Researcher: The target is a response regulator CheY-like domain-containing protein: MSDIVDTRAGATKVLVVEDEFFIADELRRKLTAAGLQVLGPVSSNERALDLLEQDRPDVAVLDVHLGEARVTAVAAKLRQLNVPIVLATASLAHELASDPVLAGAVILEKPTDFGLLIETVRRAVK

The starting antibody Fv, numbered sequentially along each chain, is: VH: QVQLVQSGAEVKKPGASVKVSCKASGYDFLLNNIHWVRQAPGQGLEWMGYINAINGQTSYHQNFKDRVTMTRDTSISTAYMELSRLRSDDTAVYYCARVDGFYGGSGGMDIWGQGTTVTVSS VL: DIVMSQSPSSLSASVGDRVTITCKSSQSILQDEYASFGLAWYQQKPGKSPKLLIYWASKRASGVPDRFSGSGSGTDFTLTISSLQPEDFATYYCQQPLYPWTFGQGTKLEIK

In silico complex, binder last:
């Protein structure tokens, strides 16, 4: 771990959208320690969409609920960009069944197993 | 190399049950969903429901909810669909199909099994 | 349930023709301003499993020839084959992914 190198051009870029500060910060730290480049974290659809205007992630890790809003707008944009999505959320599959963007997505339940998250992110970009 | 291989044809009597298997290979079974779709002779496609492979949660079409059970065994990358109290109008080809969990419903059913013919007759 | 109505129900065409198949939903399936509907198109030949052609209304699945294209949003969607080939004679289905998932009734494309 002591030889972590900046891998800008070759590093997998992971967008993180999470509105809870400590969860977002832990995601950022764990993903960075695994050699992934984190875009964000950002806490709202608006800020995520602004970020996406400037940079294209290789994969996104999204919570479903961002305060009162769902992450659906960001997820829809990511679908248009052909970017894979991983949901890290307390929401259940049947609760999302009528959302045309979020239904059937990979759900990693909270509290998040970071080993599984990192493995899932890496599989998403193969 | 990526494929879904289903169990063989079944002939059943009304009132019986059938359990169709769908074995996945060449991809990460846990990171995908398995959908079940049937097609009666000369008819279109009818969605029955799906199972999330990583957590086993299901969503069934209301028409099948009281008769269908979808399960999976992650240790052998296999999904199952069991339909009980069979009727003659359950005669159909039953397909399993993969939906990529990273794209969900917006990714479509990109890999299909070969189909399992279930015939229900007296 | 959202009903997906395909038009035409059947179609005779010659190799080299441009064909258009439409799919119309019984209600708007847009959830928001981003047109986030995941409409798909499938090809099925007799005795075979369906094959994904188009997802997200307009994206070609892997290995699908570029003569196949999809377009549309809201309630109206189109599959176009720009120059029909002999292997394209099949039945085509559209599909929408809102619960419960539904398919169009199919369009049978036959050689003239």
């Amino acid at each position: 771990m002591s030889d972590i190198v900046d891998t800008r051009a070759g590093a997998t870029k992971v967008l993180v959208v999470e509105d809870e500060f400590f969860i977002a910060d832990e995601l950022r730290r764990k993903l960075t320690a695994a050699g992934l480049q984190v875009l964000g974290p950002v806490s709202s659809n608006e800020r995520a969409l602004d970020l996406l205007e400037q940079d294209r992630p290789d994969v996104a890790v999204l919570d479903v609920h961002l305060g009162e809003a769902r992450v659906t707008a960001v997820a829809a944009k990511l679908r248009q960009l052909n970017v894979p999505i991983v949901l890290a959320t307390a929401s259940l599959a049947h609760e999302l069944a009528s959302d045309p963007v979020l239904a059937g997505a990979v759900i990693l339940e909270k509290p998040t197993d970071f080993g599984l998250l990192i493995e899932t992110v890496r599989r998403a970009v193969k | 190399q990526v494929q879904l291989v289903q169990s063989g044809a079944e002939v059943k009597k009304p009132g019986a049950s059938v359990k169709v298997s769908c074995k996945a290979s060449g991809y990460d079974f846990l990171l995908n969903n398995i959908h079940w779709v049937r097609q009666a002779p000369g008819q279109g496609l009818e969605w029955m429901g799906y199972i999330n492979a990583i957590n086993g949660q299901t969503s069934y079409h209301q028409n099948f909810k009281d008769r269908v059970t979808m399960t999976r065994d992650t240790s052998i990358s296999t999904a199952y669909m069991e339909l009980s109290r069979l009727r003659s109008d359950d005669t159909a080809v039953y397909y399993c199909a993969r939906v990529d969990g990273f794209y969900g419903g917006s990714g479509g059913m990109d890999i299909w099994g070969q189909g399992t013919t279930v015939t229900v007759s007296s | 349930d959202i009903v997906m109505s395909q038009s035409p129900s059947s179609l005779s065409a010659s190799v080299g023709d441009r064909v258009t198949i439409t799919c119309k939903s019984s209600q708007s399936i847009l959830q928001d301003e981003y047109a986030s509907f995941g409409l798909a198109w499938y090809q099925q030949k007799p005795g075979k499993s369906p094959k994904l052609l188009i997802y997200w209304a307009s994206k070609r699945a892997s290995g699908v020839p570029d003569r196949f294209s999809g377009s549309g949003s809201g309630t109206d969607f189109t599959l176009t084959i720009s120059s029909l080939q002999p292997e394209d004679f099949a039945t085509y289905y559209c599909q929408q992914p809102l619960y419960p998932w539904t398919f169009g009734q199919g369009t049978k494309l036959e050689i003239k």

Modeller: All structures and binding outcomes here are computed predictions, not measurements.

Researcher: The first round combines VH Q57L, VL Y34Q and VL Y55L. VH Q57 rests against target L92 and hydrogen-bonds to the A93 backbone, VL Y34 meets target A73, and VL Y55 grazes target N82. Would the complex be more or less stable?

Modeller: Less stable, by prediction, so the parent sequence stays. No reliable pose emerges. Leucine cannot make glutamine's side-chain hydrogen bond, but any of these mutations could be responsible.

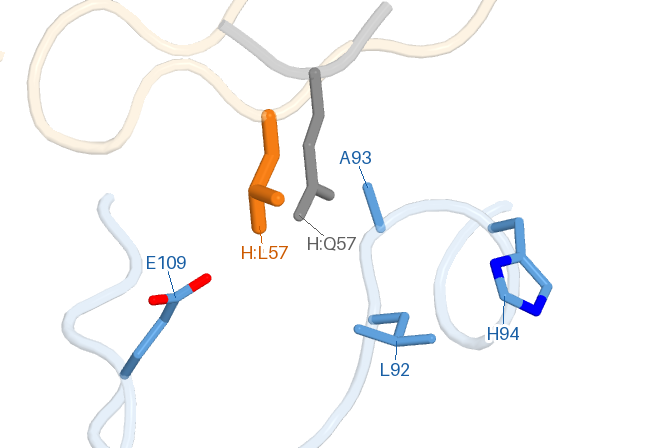
VH Q57L is shown with the old side chain gray, the new one orange, and target L92, A93, H94 and E109 blue. Only one of the repeated predictions is pictured each time, with dashes for its possible hydrogen bonds; the text follows the consensus of the predictions, so the two can differ.

Researcher: VL K59, in CDR-L2, lightly touches target R79 and Q80. Does K59Y impair binding?

Modeller: Yes, predicted binding is severely impaired, and lysine stays. The variant cannot be placed with confidence, and such faint original contacts don't explain the loss.

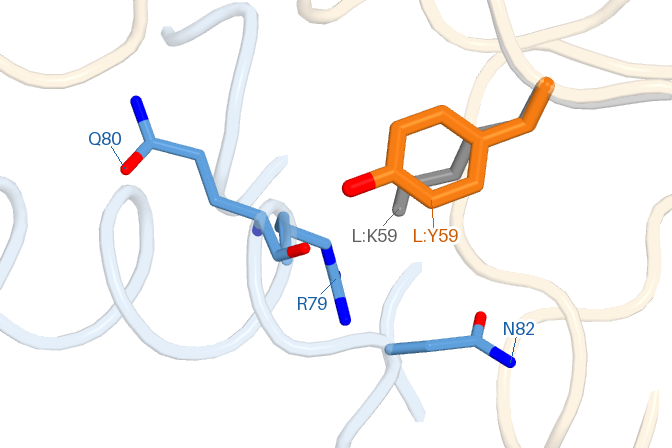
VL K59Y is overlaid on the parent sequence's pose, beside target R79, Q80 and N82.

Researcher: VH N52 brushes target A105, VH S106 hydrogen-bonds to target R79, and VL E33 has no lasting contact. How do VH N52Q, VH S106I and VL E33D together compare with the parent sequence?

Modeller: The variant is predicted to outperform it by far, and becomes the parent sequence. VH Q52 hydrogen-bonds to the target backbone at A105 and I107, VH I106 leans on target R79, and VL D33 grazes target Q80. Nearby, VH I54 and N55 gain contacts with target V106, I107 and E109. Glutamine's extra reach may anchor CDR-H2, though its contribution isn't isolated.

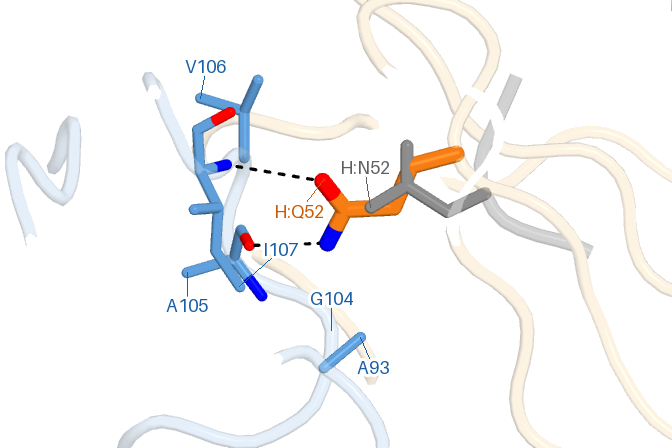
VH N52Q appears with target A105, V106 and I107.

Researcher: VH G107, in CDR-H3, makes no consistent target contact. Does binding survive G107F intact?

Modeller: Yes, and predicted binding improves, so G107F is carried forward. The phenylalanine only skims target N82, while VL W56 loses its packing against target R79 and Q80. These contacts don't explain the gain; replacing a flexible glycine might steady the loop.

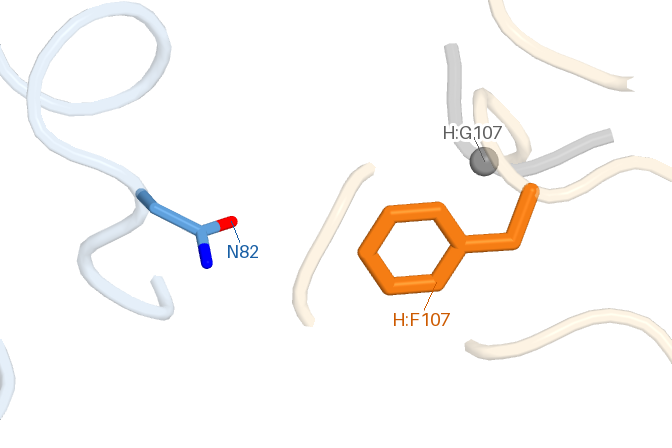
VH G107F is shown beside target N82.

Researcher: VH Y103 lies against target N82, V83 and P84, and its backbone hydrogen-bonds to target R79. Will the target be bound less tightly after Y103G?

Modeller: Yes, far less tightly in the prediction, so tyrosine stays. The backbone bond survives, but the packing disappears, suggesting that the side chain supplies much of this position's value.

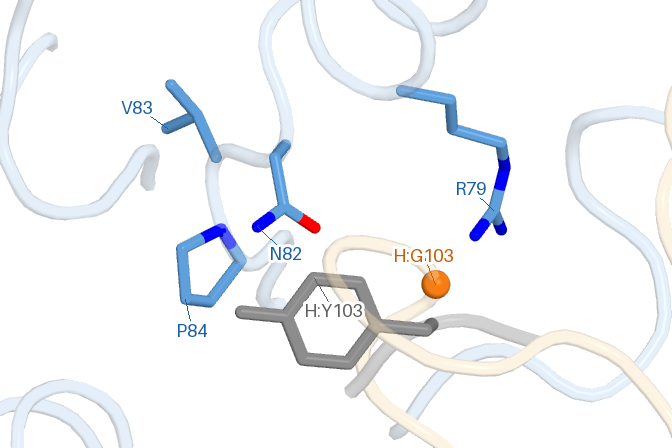
VH Y103G appears with target R79, N82, V83 and P84.

Researcher: If VH Y103L put leucine on that same target patch, N82 to P84, would the complex be more or less stable?

Modeller: Much less stable, as modelled, and the mutation is dropped. Leucine makes only glancing contact with target R79, N82 and V83. Taken with glycine, this suggests that the patch needs tyrosine's broad, flat ring, and hydrophobicity alone is insufficient.

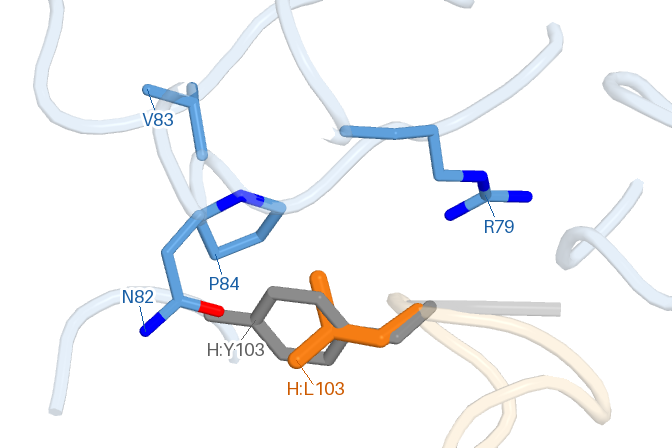
VH Y103L is drawn against target R79, N82, V83 and P84.

Researcher: VH Q52 bonds to the backbone of target A105 and I107, while VH I106 and VL D33 now just brush target R79 and Q80, respectively. Does reverting them with VH Q52N, VH I106S and VL D33E impair binding?

Modeller: Yes, computed binding is greatly impaired, so the parent sequence stands. The shorter VH N52 loses those backbone bonds, and VH I54 comes off target V106. That fits the argument about reach, although the three mutations again move together.

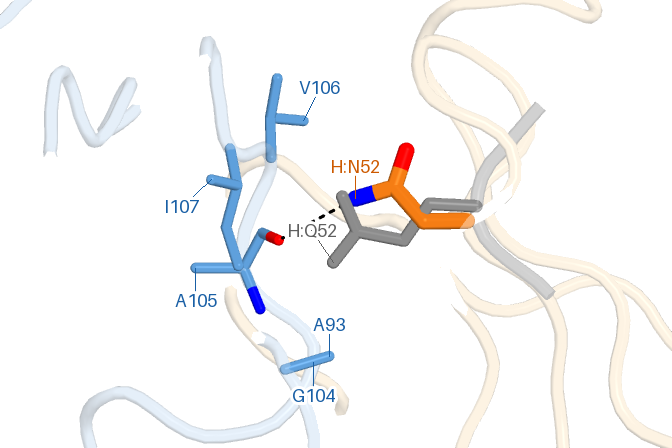
VH Q52N is shown near target A105, V106 and I107.

Researcher: VH G101 makes a backbone-to-backbone hydrogen bond with target V106. Evaluate G101A against the parent sequence.

Modeller: It probably underperforms, so glycine stays. Alanine keeps the bond, but VH N55 and S59 lose their packing against target E109 and H94, and VH Y103 loses its bond to target R79. Where backbones approach this closely, even a methyl group may nudge the loops out of place.

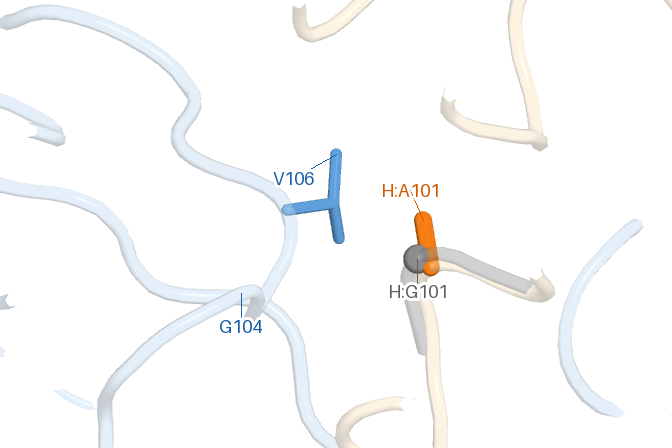
VH G101A appears beside target G104 and V106.

Researcher: VL D32, in CDR-L1, has no persistent contact with the target. Does binding survive D32R intact?

Modeller: Yes, predicted binding is about the same, and the parent sequence is retained. Arginine grazes target Q80, and the VL D33 backbone gains a bond to that residue, while VH Y103 loses its bond to target R79. The position seems peripheral enough to tolerate either charge.

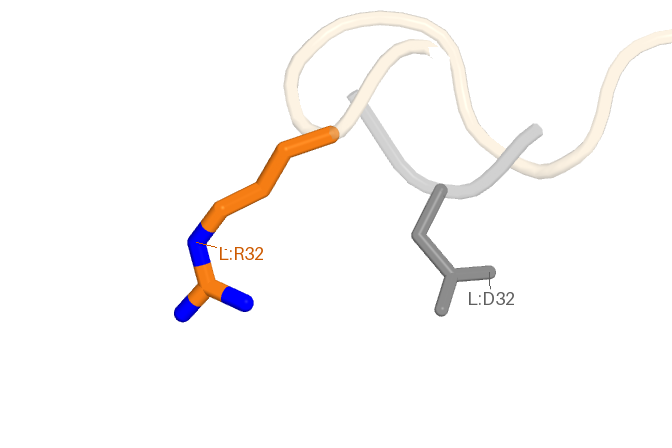
VL D32R is shown with no target residue close enough to draw.

Researcher: VH T58 skims target A93 and H94, VH G104 skims target R79 and A103 to A105, and VL Y99 rests on target A97 and A103. Will the target be bound less tightly after VH T58G, VH G104N and VL Y99F?

Modeller: Yes, much less tightly, by prediction, and none is kept. The binder shifts: VH G58 retains its light contacts, VH N104 has no stable partner, and VL F99 keeps target A97 but loses A103. VH Q52 also loses its bond to target A105. Adding and removing glycines may reshape the loops, but no single mutation can be blamed.

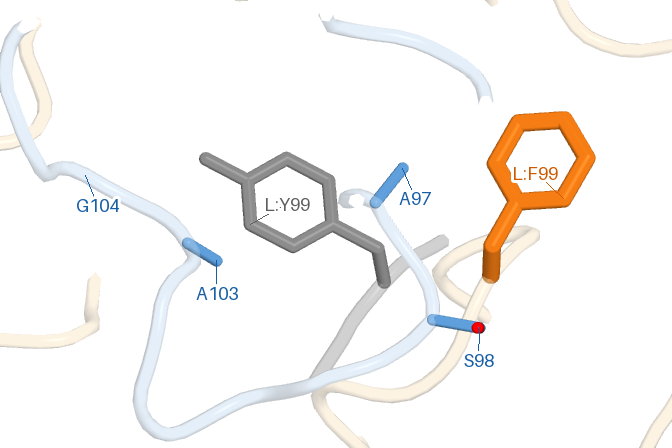
VL Y99F is drawn with target A97, S98, A103 and G104.

Researcher: VL F37, in CDR-L1, doesn't consistently touch the target. With F37N, would the complex be more or less stable?

Modeller: It is expected to be far less stable, so phenylalanine stays. Asparagine makes no lasting contact either, so contacts offer no explanation. The ring may support the antibody's own loops.

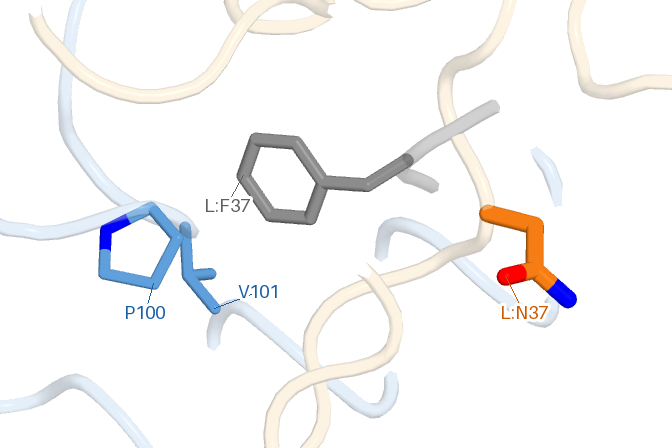
VL F37N appears with target P100 and V101.

Researcher: VH N33, in CDR-H1, hydrogen-bonds to the backbone of target G104. Does N33Q impair binding?

Modeller: Yes, modelled binding suffers badly, and asparagine stays. Glutamine keeps the bond and also presses against target G104, while VL Y34 leaves target P100 and VL contacts form at target R79 and Q80. The cause is unclear, but extra length may crowd a site that asparagine already reaches.

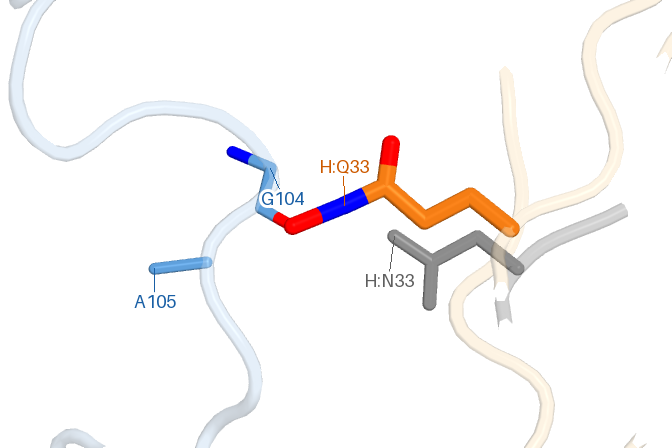
VH N33Q is shown beside target G104 and A105.

Researcher: VL Y99, in CDR-L3, covers target A97 and A103. Evaluate Y99L against the parent sequence.

Modeller: It probably underperforms, and is not carried forward. Leucine meets both alanines, though VH N55 loses its packing against target E109. A flat ring may cover these small residues better than a branched side chain does.

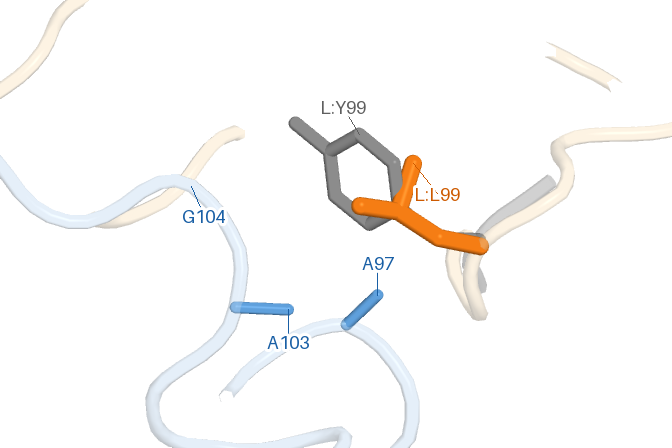
VL Y99L is drawn against target A97, A103 and G104.

Researcher: VH N55, in CDR-H2, bonds to the backbone of target I107 and sits against target E109. Does binding survive N55D intact?

Modeller: No, predicted binding weakens sharply, so asparagine stays. There is no trustworthy pose to inspect. Aspartate plausibly repels target E109, and it also lacks the amide that lets asparagine donate a hydrogen bond.

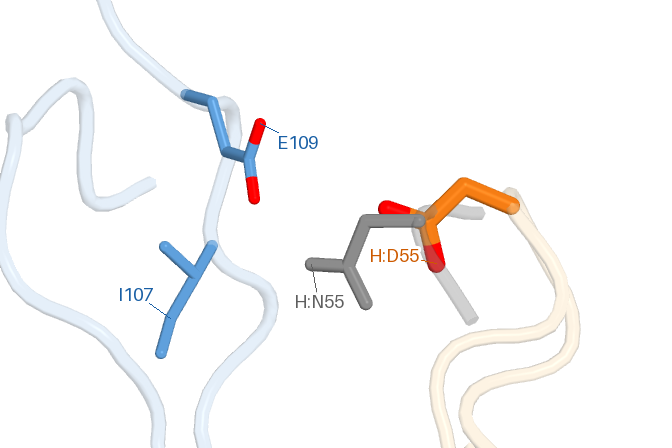
VH N55D appears with target I107 and E109.

Researcher: VH F102, in CDR-H3, nestles among target P84, V86, V106, T120, R123 and A124, with its backbone bonded to target R79 and I85. Will the target be bound less tightly after F102L?

Modeller: No, more tightly, according to the prediction, and F102L joins the parent sequence. Leucine keeps those backbone bonds and the packing against target P84, V106 and A124, but gives up the rest. A smaller hydrophobic side chain may sit more comfortably here, although the contacts alone don't show why.

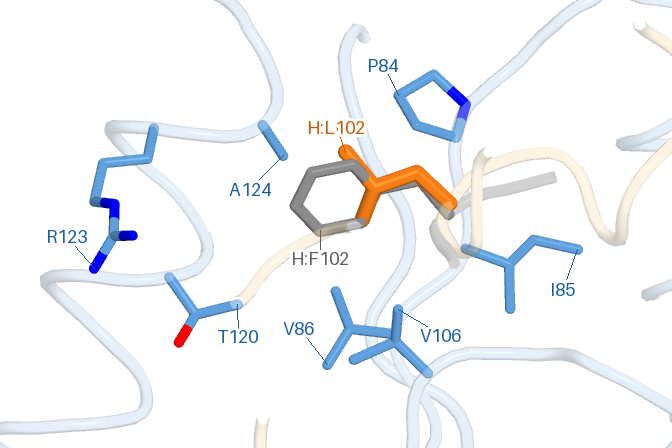
VH F102L is shown among target P84, I85, V86, V106, T120, R123 and A124.

Researcher: Which design is best overall?

Modeller: The one carrying VH N52Q, F102L, S106I and G107F with VL E33D. It is predicted to bind far better than the start, with a confidently modelled interface: VH: QVQLVQSGAEVKKPGASVKVSCKASGYDFLLNNIHWVRQAPGQGLEWMGYIQAINGQTSYHQNFKDRVTMTRDTSISTAYMELSRLRSDDTAVYYCARVDGLYGGIFGMDIWGQGTTVTVSS VL: DIVMSQSPSSLSASVGDRVTITCKSSQSILQDDYASFGLAWYQQKPGKSPKLLIYWASKRASGVPDRFSGSGSGTDFTLTISSLQPEDFATYYCQQPLYPWTFGQGTKLEIK

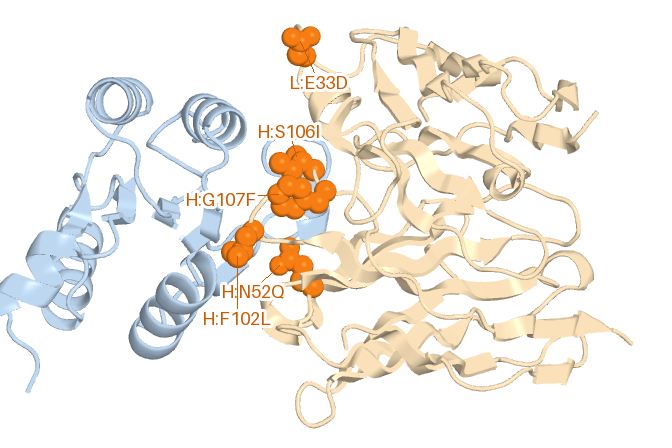
The whole final complex shows the target in pale blue, the binder in pale orange, and side chains that differ from the start as orange spheres.

Researcher: What does this target want from a binder?

Modeller: The predictions favor hydrogen bonds to its exposed backbone from G104 to I107. That means neutral amides of suitable length, with asparagine at VH 33 and 55 and probably glutamine at VH 52, plus glycine at VH 101 for close backbone pairing. Around target P84, they favor leucine over phenylalanine at VH 102 and tyrosine at VH 103, with phenylalanine nearby at VH 107. Tyrosine at VL 99 suits target A97 and A103. VH D28 forms a salt bridge with target R123, though no round tests it.

They disfavor a negative charge beside target E109, extra bulk at VH 33 or 101, and giving up the rings at VH 103 or VL 99. They also favor keeping VL F37 and K59, where little direct contact does not make a substitution safe.